The target is a DNA and RNA helicase from Bacillota, possibly just one domain of it.

Target sequence: MFINKFPNFKRGNILKREMLENLRDYPRDFLNIYFKDNSDGIISGADIKIKDKYIYINEGIIKFKGVIYILNKEKKVEYFTTEEDVLIKIKIFNKQETNDFTVYDSEVFIDQEIELKGNELELGRFKLREGAKLRAEYKDFADYSTEYNVINRINVKYSGIENPTISPVIIKSFAKILISNSQDNLDINFAMQCLNSKIVNRIVITSYLENRLKLNKENYNNEEIYKYLKLIAKKLQGAEDDIKVKRRRTDKIIVD

Starting minibinder: SIRFEDLSEEERRELLEALLKMAWFFYFQRDKDDPEIRETLRRLNERVENGELNEEVLEEIIEAYERLGAGGFLAAIFGIN

This is the structural model for those sequences.
């Protein structure tokens, strides 16, 4: 039963001894049940922003090895030019363990090693040329995979039901292209699902791709999913450009 | 029964940190971003980290729960029916 009551706390409020016990057990148990069917990965937040010479990772919720971690503090890391791709990683480790609770800590760092250790998650990757500014904002759908000076989040694992999924930012950007450029019922239906959900489960995305492109693959990694989405977006936007080019040529050919 | 001010420093920190952790959970359940609430939670986190472990901070955290619509969770924690 859902009860909407607010404690009326004033100075000198009397606390029940059981409250400390409830604070140790109830949140852990609640979160485990609430996210029981979620895969590992980013549940919410942990967005990236760039300010000055720092990469900031915002507050968020992640599931890692079956445990729910609430990141309640913005993290920052300094970045530099690179020769190859580098990964923005978060490492989670236990800081202290008692009979009552486990205190965790996390570290955000940039690593030339593209392999993830057992306690690491990728938050993005980039190459940065000397003299350029790093950005985490995207000009169009193809820009999510721009090689230089843009943080690539395509391979970031997001939490979905039973299986990890791709970034909601990427999939919602694609959905907006569908709404703006397609009258196909499958495209519109998929776009509406994407825009009305915080996270779009992997099976919804792959089912769309299989039907839209008549694919026979069993498994798709995040890069493959993005490539297919980009192909569809390019075709929809290219068809519009072709129409404009043909119209323009017709107008210009009329000469005496 | 015990007053908040009678708790040890460690117990006060534990309580405030646990409440703030779940306040962030409820913040992320909202459909709409609210920069004002987000900044309030950030400031409260900073105050607790800096050792402000007093009833004023507790009261502000409880107000944040009300703004988040999370009174039911708070009632469960405090054993209010």

Every structure here is computed, and every change in binding reflects a model's assessment of the interface, not a measurement.

## Variant 1

We begin with Phe28Leu/Ala76Arg/Ile77Met in the binder, which gives a predicted gain. On helix 1, leucine keeps phenylalanine's contacts with the target's Glu59, Gly60 and Ile61, while its backbone hydrogen bond moves from Lys198 to Ser44. On helix 4, Arg76 rests against target Tyr26, as alanine did. Met77 still covers Leu23, Tyr26 and Pro27 but lets go of Asn22. We cannot credit any single change, and all three enter the parent sequence, our best design so far.

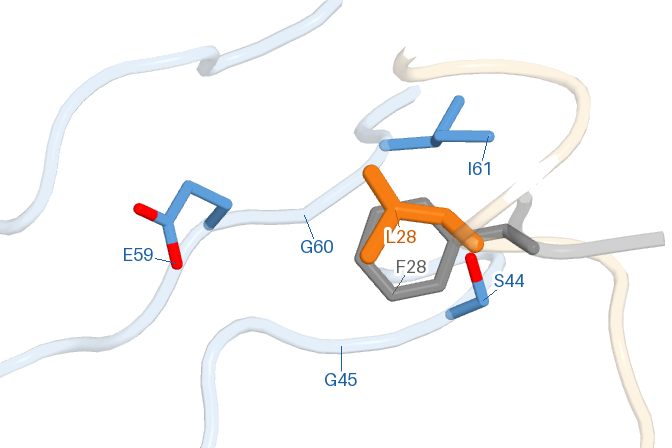
Phe28Leu beside target Ser44, Glu59, Gly60 and Ile61, with the old side chain gray, the new one orange and target residues blue. Only one of the repeated predictions is pictured each time, with dashes for its possible hydrogen bonds; the description keeps to bonds found in a majority of the models.

## Variant 2

Ser1Val/Phe73Leu brings a predicted loss. Valine at the binder's N-terminus picks up target Ile14. On helix 4, however, Phe73 lay against the target's Tyr26 and Phe30, and leucine holds neither. Losing that aromatic packing is the likelier cause, and we keep the parent sequence.

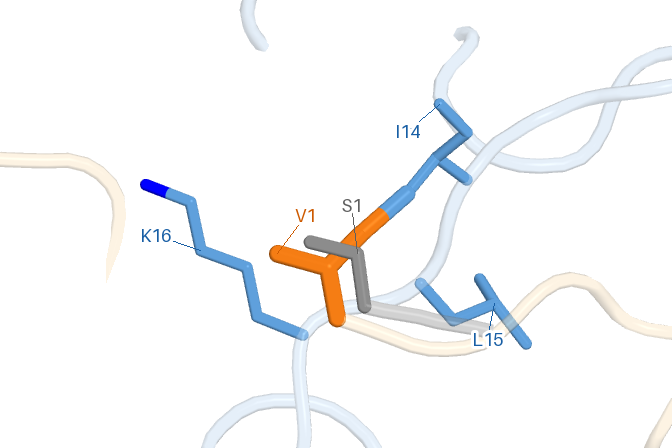
Ser1Val near target Ile14, Leu15 and Lys16.

## Variant 3

With Ile2Val/Glu55Asp/Ile62Leu, predicted binding is essentially unchanged. In the opening loop, Val2 keeps the backbone hydrogen bond to target Leu15, a bond that needs no particular side chain. On helix 3, the shorter Asp55 falls away from target Arg11 and Gly12, while Leu62 still meets Phe9. None of these changes is carried forward.

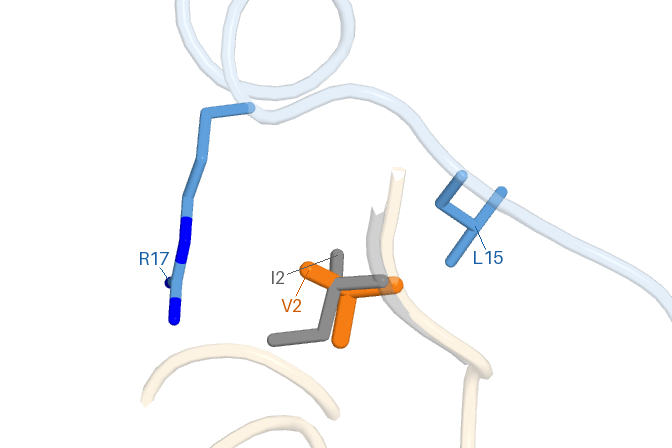
Ile2Val with target Leu15 and Arg17.

## Variant 4

A large predicted loss follows Leu28Thr/Phe73Val/Ala75Asn. Threonine hydrogen-bonds to target Ser44 and still touches Gly60, but gives up Glu59 and Ile61. Val73 reaches target Tyr26 without Phe30, and position 75, also on helix 4, only grazes Pro7 either way. Shrinking two hydrophobic side chains probably leaves both patches poorly covered.

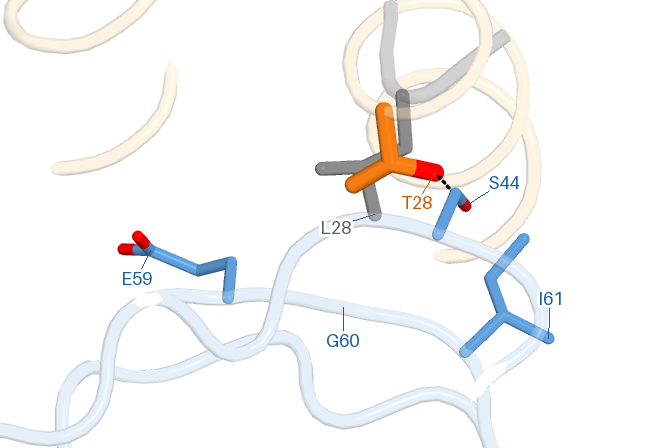
Leu28Thr among target Ser44, Glu59, Gly60 and Ile61.

## Variant 5

Phe4Met/Gly71Ile makes no real difference to the prediction. Phe4, in the opening loop, only brushes the target's Asn13 and Leu15, and Gly71, on helix 4, is marginal to Phe6. Neither replacement makes a lasting contact, so there seems to be little at stake here. The parent sequence stays.

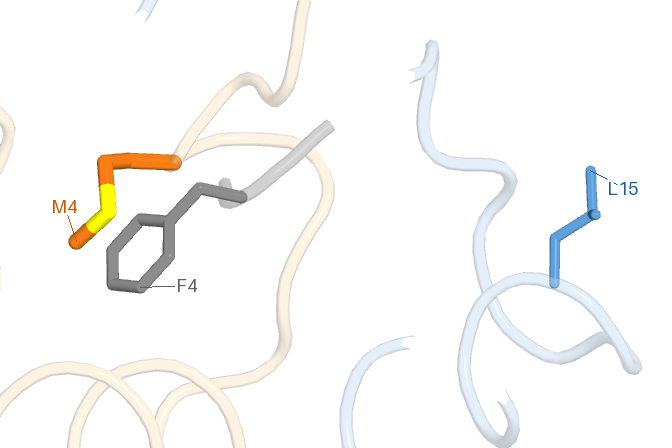
Phe4Met next to target Leu15.

## Variant 6

For Arg42Asn/Phe78Trp, we get a predicted loss. From helix 2, Arg42 forms salt bridges with the target's Glu59 and Glu74 and a hydrogen bond with Asn58. Short, neutral asparagine gives these up. On helix 4, tryptophan meets the same target residues as phenylalanine: Phe9, Leu15 and Met19. The missing charge pairs offer an explanation, although the extra bulk may also cost something.

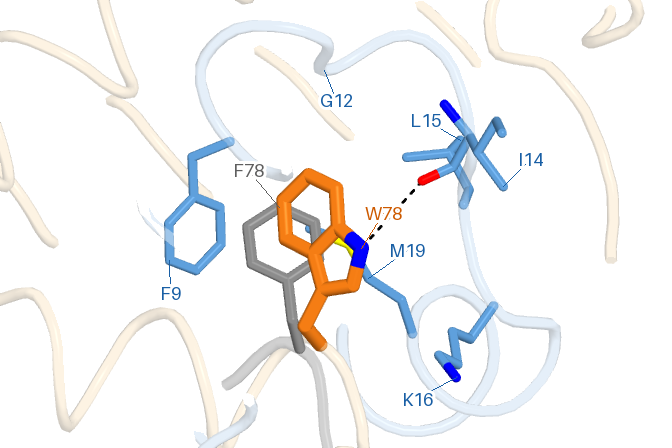
Phe78Trp with target Phe9, Ile14, Leu15, Lys16 and Met19.

## Variant 7

Met22Lys/Phe25Asn produces a large predicted loss, and the binder can no longer be placed reliably. In the parent sequence, these helix 1 residues cover a hydrophobic surface on the target: Met22 contacts Pro27, Phe30 and Leu31, while Phe25 spans Phe30, Leu31, Tyr34, Phe35, Ile61 and Ile70. Burying a charge and an amide there would presumably strip them of water without supplying good partners.

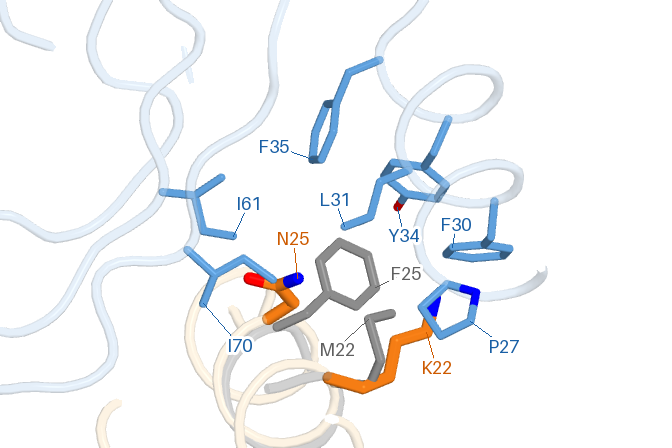
Met22Lys/Phe25Asn laid onto the parent's pose, near target Pro27, Phe30, Leu31, Tyr34 and Phe35.

## Variant 8

Leu7Tyr/Glu66Arg comes out level with the parent sequence in predicted binding. In the opening loop, tyrosine retains leucine's contacts with target Leu15 and Leu20 and adds a hydrogen bond to the Lys16 backbone. On helix 3, Arg66 leans on target Phe6, which glutamate hardly reached. These extra contacts bring no evident benefit, and neither change is kept.

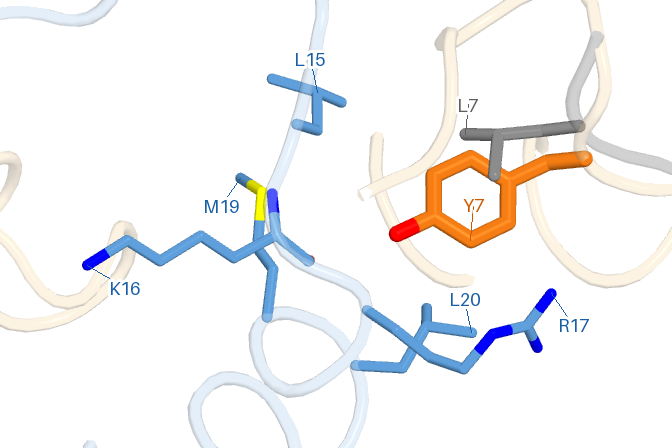
Leu7Tyr beside target Leu15, Lys16 and Leu20.

## Variant 9

The result for Leu19Lys/Glu55Ile/Arg76Glu is a large predicted loss, with no trustworthy model of the complex. Previously, Leu19 on helix 1 just skimmed target Leu23, Glu55 engaged Arg11 and Gly12, and Arg76 contacted Tyr26. Glu55's contacts were dispensable in variant 3, which points toward the other changes. Lysine might disturb the binder's own hydrophobic packing, but the contacts cannot settle this.

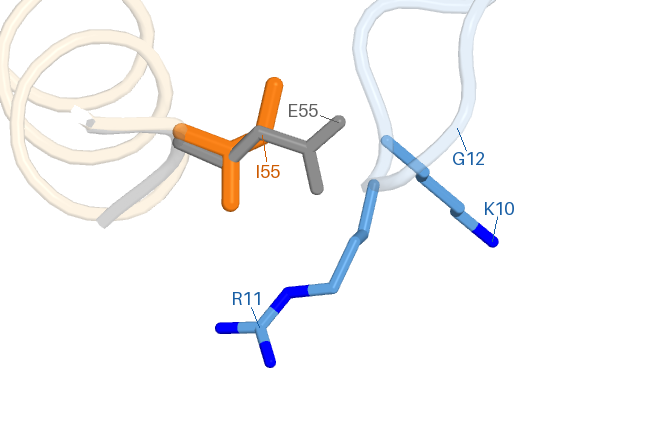
Glu55Ile laid onto the parent's pose, by target Lys10, Arg11 and Gly12.

## Variant 10

Leu15Val/Ile62Leu/Met77Leu yields neither a predicted gain nor a loss. Val15, on the binder's helix 1, still touches target Leu23, and Leu62 keeps Phe9. Leu77 retains target Leu23 and Tyr26, trading Pro27 for Met19 and Asn22. These swaps preserve hydrophobic character and appear tolerated, but the parent sequence stands.

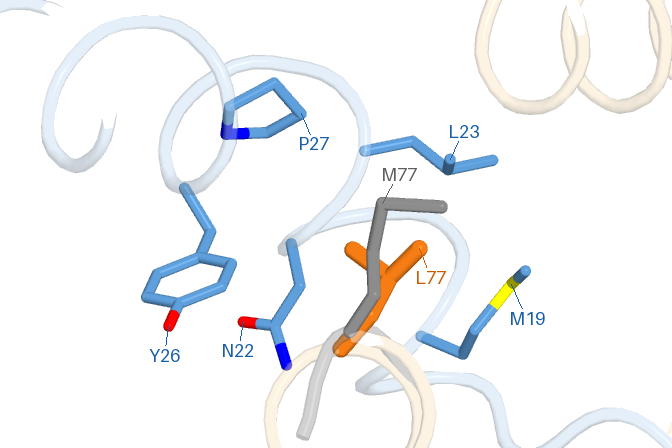
Met77Leu with target Met19, Asn22, Leu23, Tyr26 and Pro27.

## Variant 11

Trp24Arg/Leu28Glu/Ile80His leads to a large predicted loss. Trp24, on helix 1, lay against the target's Glu59 and Asn72; arginine forms a salt bridge with Glu59 and touches Ile70 instead of Asn72. Glu28 hydrogen-bonds to target Ser44, but puts a charge beside hydrophobic Ile61. In the binder's tail, His80 loses target Pro7. The new polar interactions apparently cannot make up for the nonpolar surface removed.

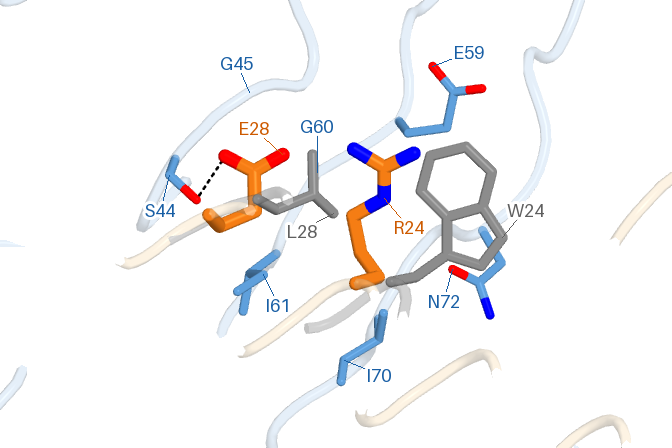
Trp24Arg/Leu28Glu near target Ser44, Glu59, Ile61, Ile70 and Asn72.

## Variant 12

From Trp24Ala/Leu28Ile/Met77Ile comes a predicted loss. Alanine keeps target Asn72 but cannot reach Glu59, and the binder's Arg42 also loses its salt bridges and its bond to Asn58. Ile28 and Ile77 largely preserve their predecessors' packing. Removing the tryptophan ring is a plausible cause, though position 77 also reverts to its starting residue and may contribute.

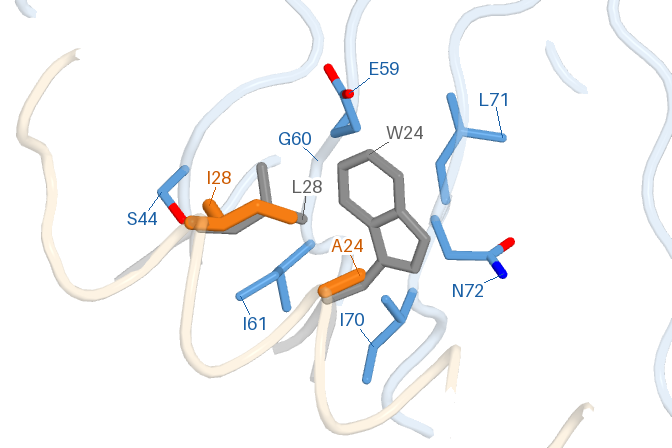
Trp24Ala/Leu28Ile near target Ser44, Glu59, Gly60, Ile61 and Asn72.

## Variant 13

Glu14Ser/Glu55Val leaves the prediction about where it was. On helix 1, serine gives up the salt bridge to target Arg24 and touches Phe101. Val55 loses the hold on target Arg11 and the hydrogen bond to Gly12. Neither glutamate seems essential, and tolerance of valine further suggests that Ile55 was not the main problem in variant 9. We retain the parent sequence.

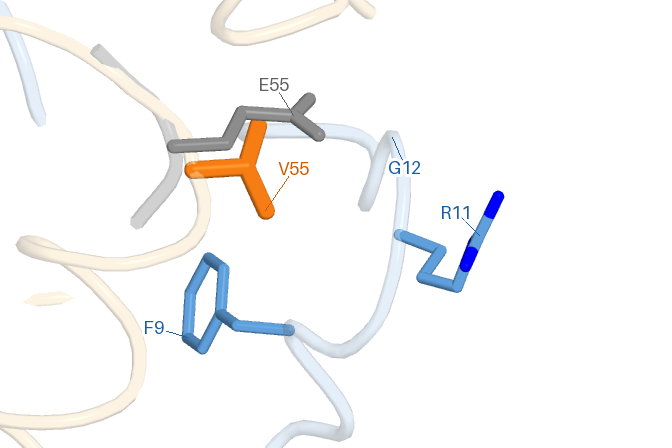
Glu55Val by target Phe9, Arg11 and Gly12.

## Variant 14

With Ala18Gly/Phe25Trp, we see a large predicted loss. Glycine removes helix 1's contact at this position with target Leu23, and it generally destabilizes helices. Trp25 reaches nearly the same target residues as phenylalanine, missing only Ile70. That modest difference does not explain the size of the loss; a looser helix or an awkward fit for the bigger ring could.

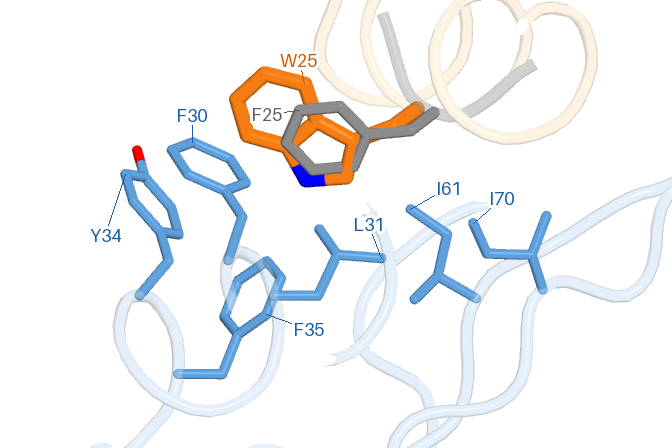
Phe25Trp among target Phe30, Leu31, Tyr34, Phe35, Ile61 and Ile70.

## Variant 15

Arg42Tyr/Met77Thr registers a predicted loss. Tyrosine hydrogen-bonds to target Glu59 and the Glu74 backbone, but cannot reproduce arginine's salt bridges. Thr77 keeps target Tyr26 and gains a backbone bond to Asn22, while dropping Leu23 and Pro27. Either change could matter, though both replacements of Arg42 are consistent with this acidic patch preferring a positive charge.

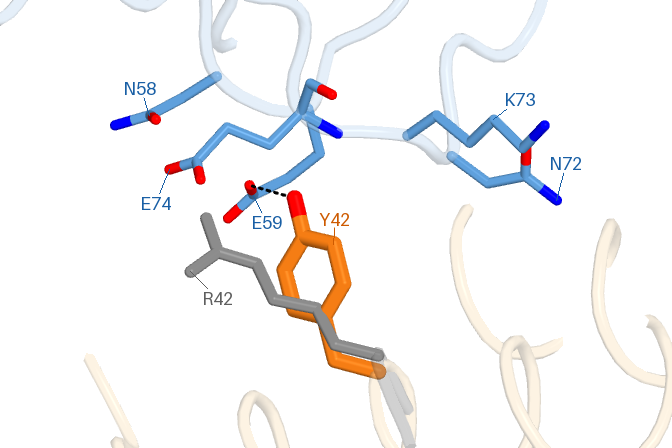
Arg42Tyr with target Asn58, Glu59, Lys73 and Glu74.

## Variant 16

Predicted binding holds steady with Asp31Pro/Glu59Gln. Asp31, in the loop after helix 1, scarcely reaches target Lys198, and proline makes no stable contact. The binder's own Glu59, on helix 3, hydrogen-bonds to the target's Arg11 backbone, whereas glutamine merely brushes Phe9 and Lys10. That bond looks expendable, and neither change is adopted.

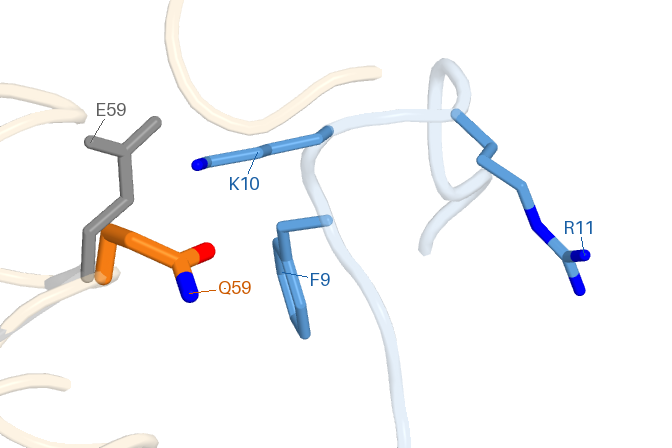
The binder's Glu59Gln near target Phe9, Lys10 and Arg11.

## Variant 17

Ala18Thr/Phe78Leu gives a predicted gain. Threonine maintains the contact with target Leu23, offering a little more surface than alanine. Leu78 withdraws from the target's Phe9 and Leu15 and only lightly meets Lys16 and Met19. The contacts alone do not explain the gain. A smaller residue at 78 might ease crowding, which would fit the loss with tryptophan, but neither was tested alone. Both changes are kept.

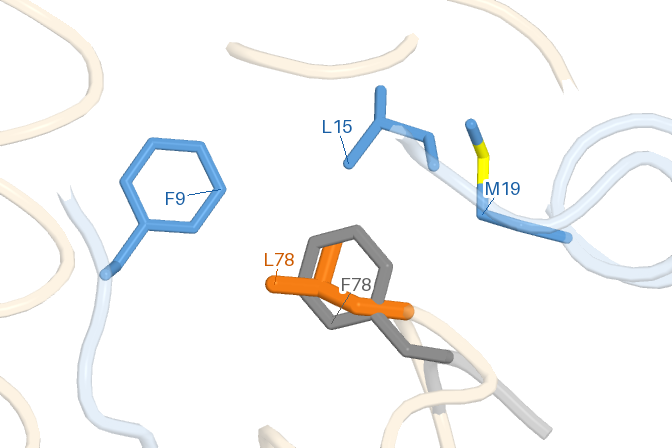
Phe78Leu beside target Phe9, Leu15 and Met19.

## What the target wants

The best design carries Ala18Thr/Phe28Leu/Ala76Arg/Ile77Met/Phe78Leu. It shows a large predicted gain over the start, with a confidently modelled interface.

Final minibinder: SIRFEDLSEEERRELLETLLKMAWFFYLQRDKDDPEIRETLRRLNERVENGELNEEVLEEIIEAYERLGAGGFLARMLGIN

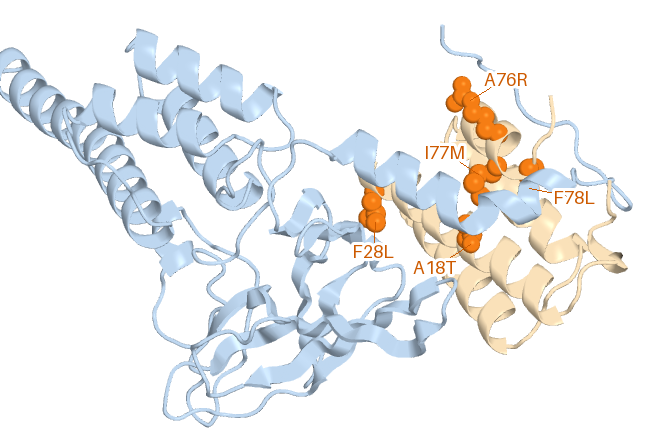
The final complex, with the target pale blue, the binder pale orange and side chains that differ from the start as orange spheres.

Every variant combines changes, so these preferences are inferences. The predictions favor hydrophobic coverage of the target surface running from Leu23 to Phe35: Met22 and Phe25 from binder helix 1, with an aromatic Phe73 and methionine or leucine at 77 from helix 4. Alongside, they favor Leu28 against target Gly60 and Ile61, Trp24 against Glu59 and Asn72, and a positive Arg42 between Glu59 and Glu74. Binder position 18 suits a small side chain such as threonine, and 78 accepts leucine.

The binder's opening loop and its glutamates at 14, 55 and 59 appear more forgiving. The predictions argue against charged or polar replacements at 22, 25 and 28, smaller residues at 24 and 73, and removing the charge at 42. They also suggest caution with glycine at 18, tryptophan at 25 or 78, and lysine at 19 paired with glutamate at 76.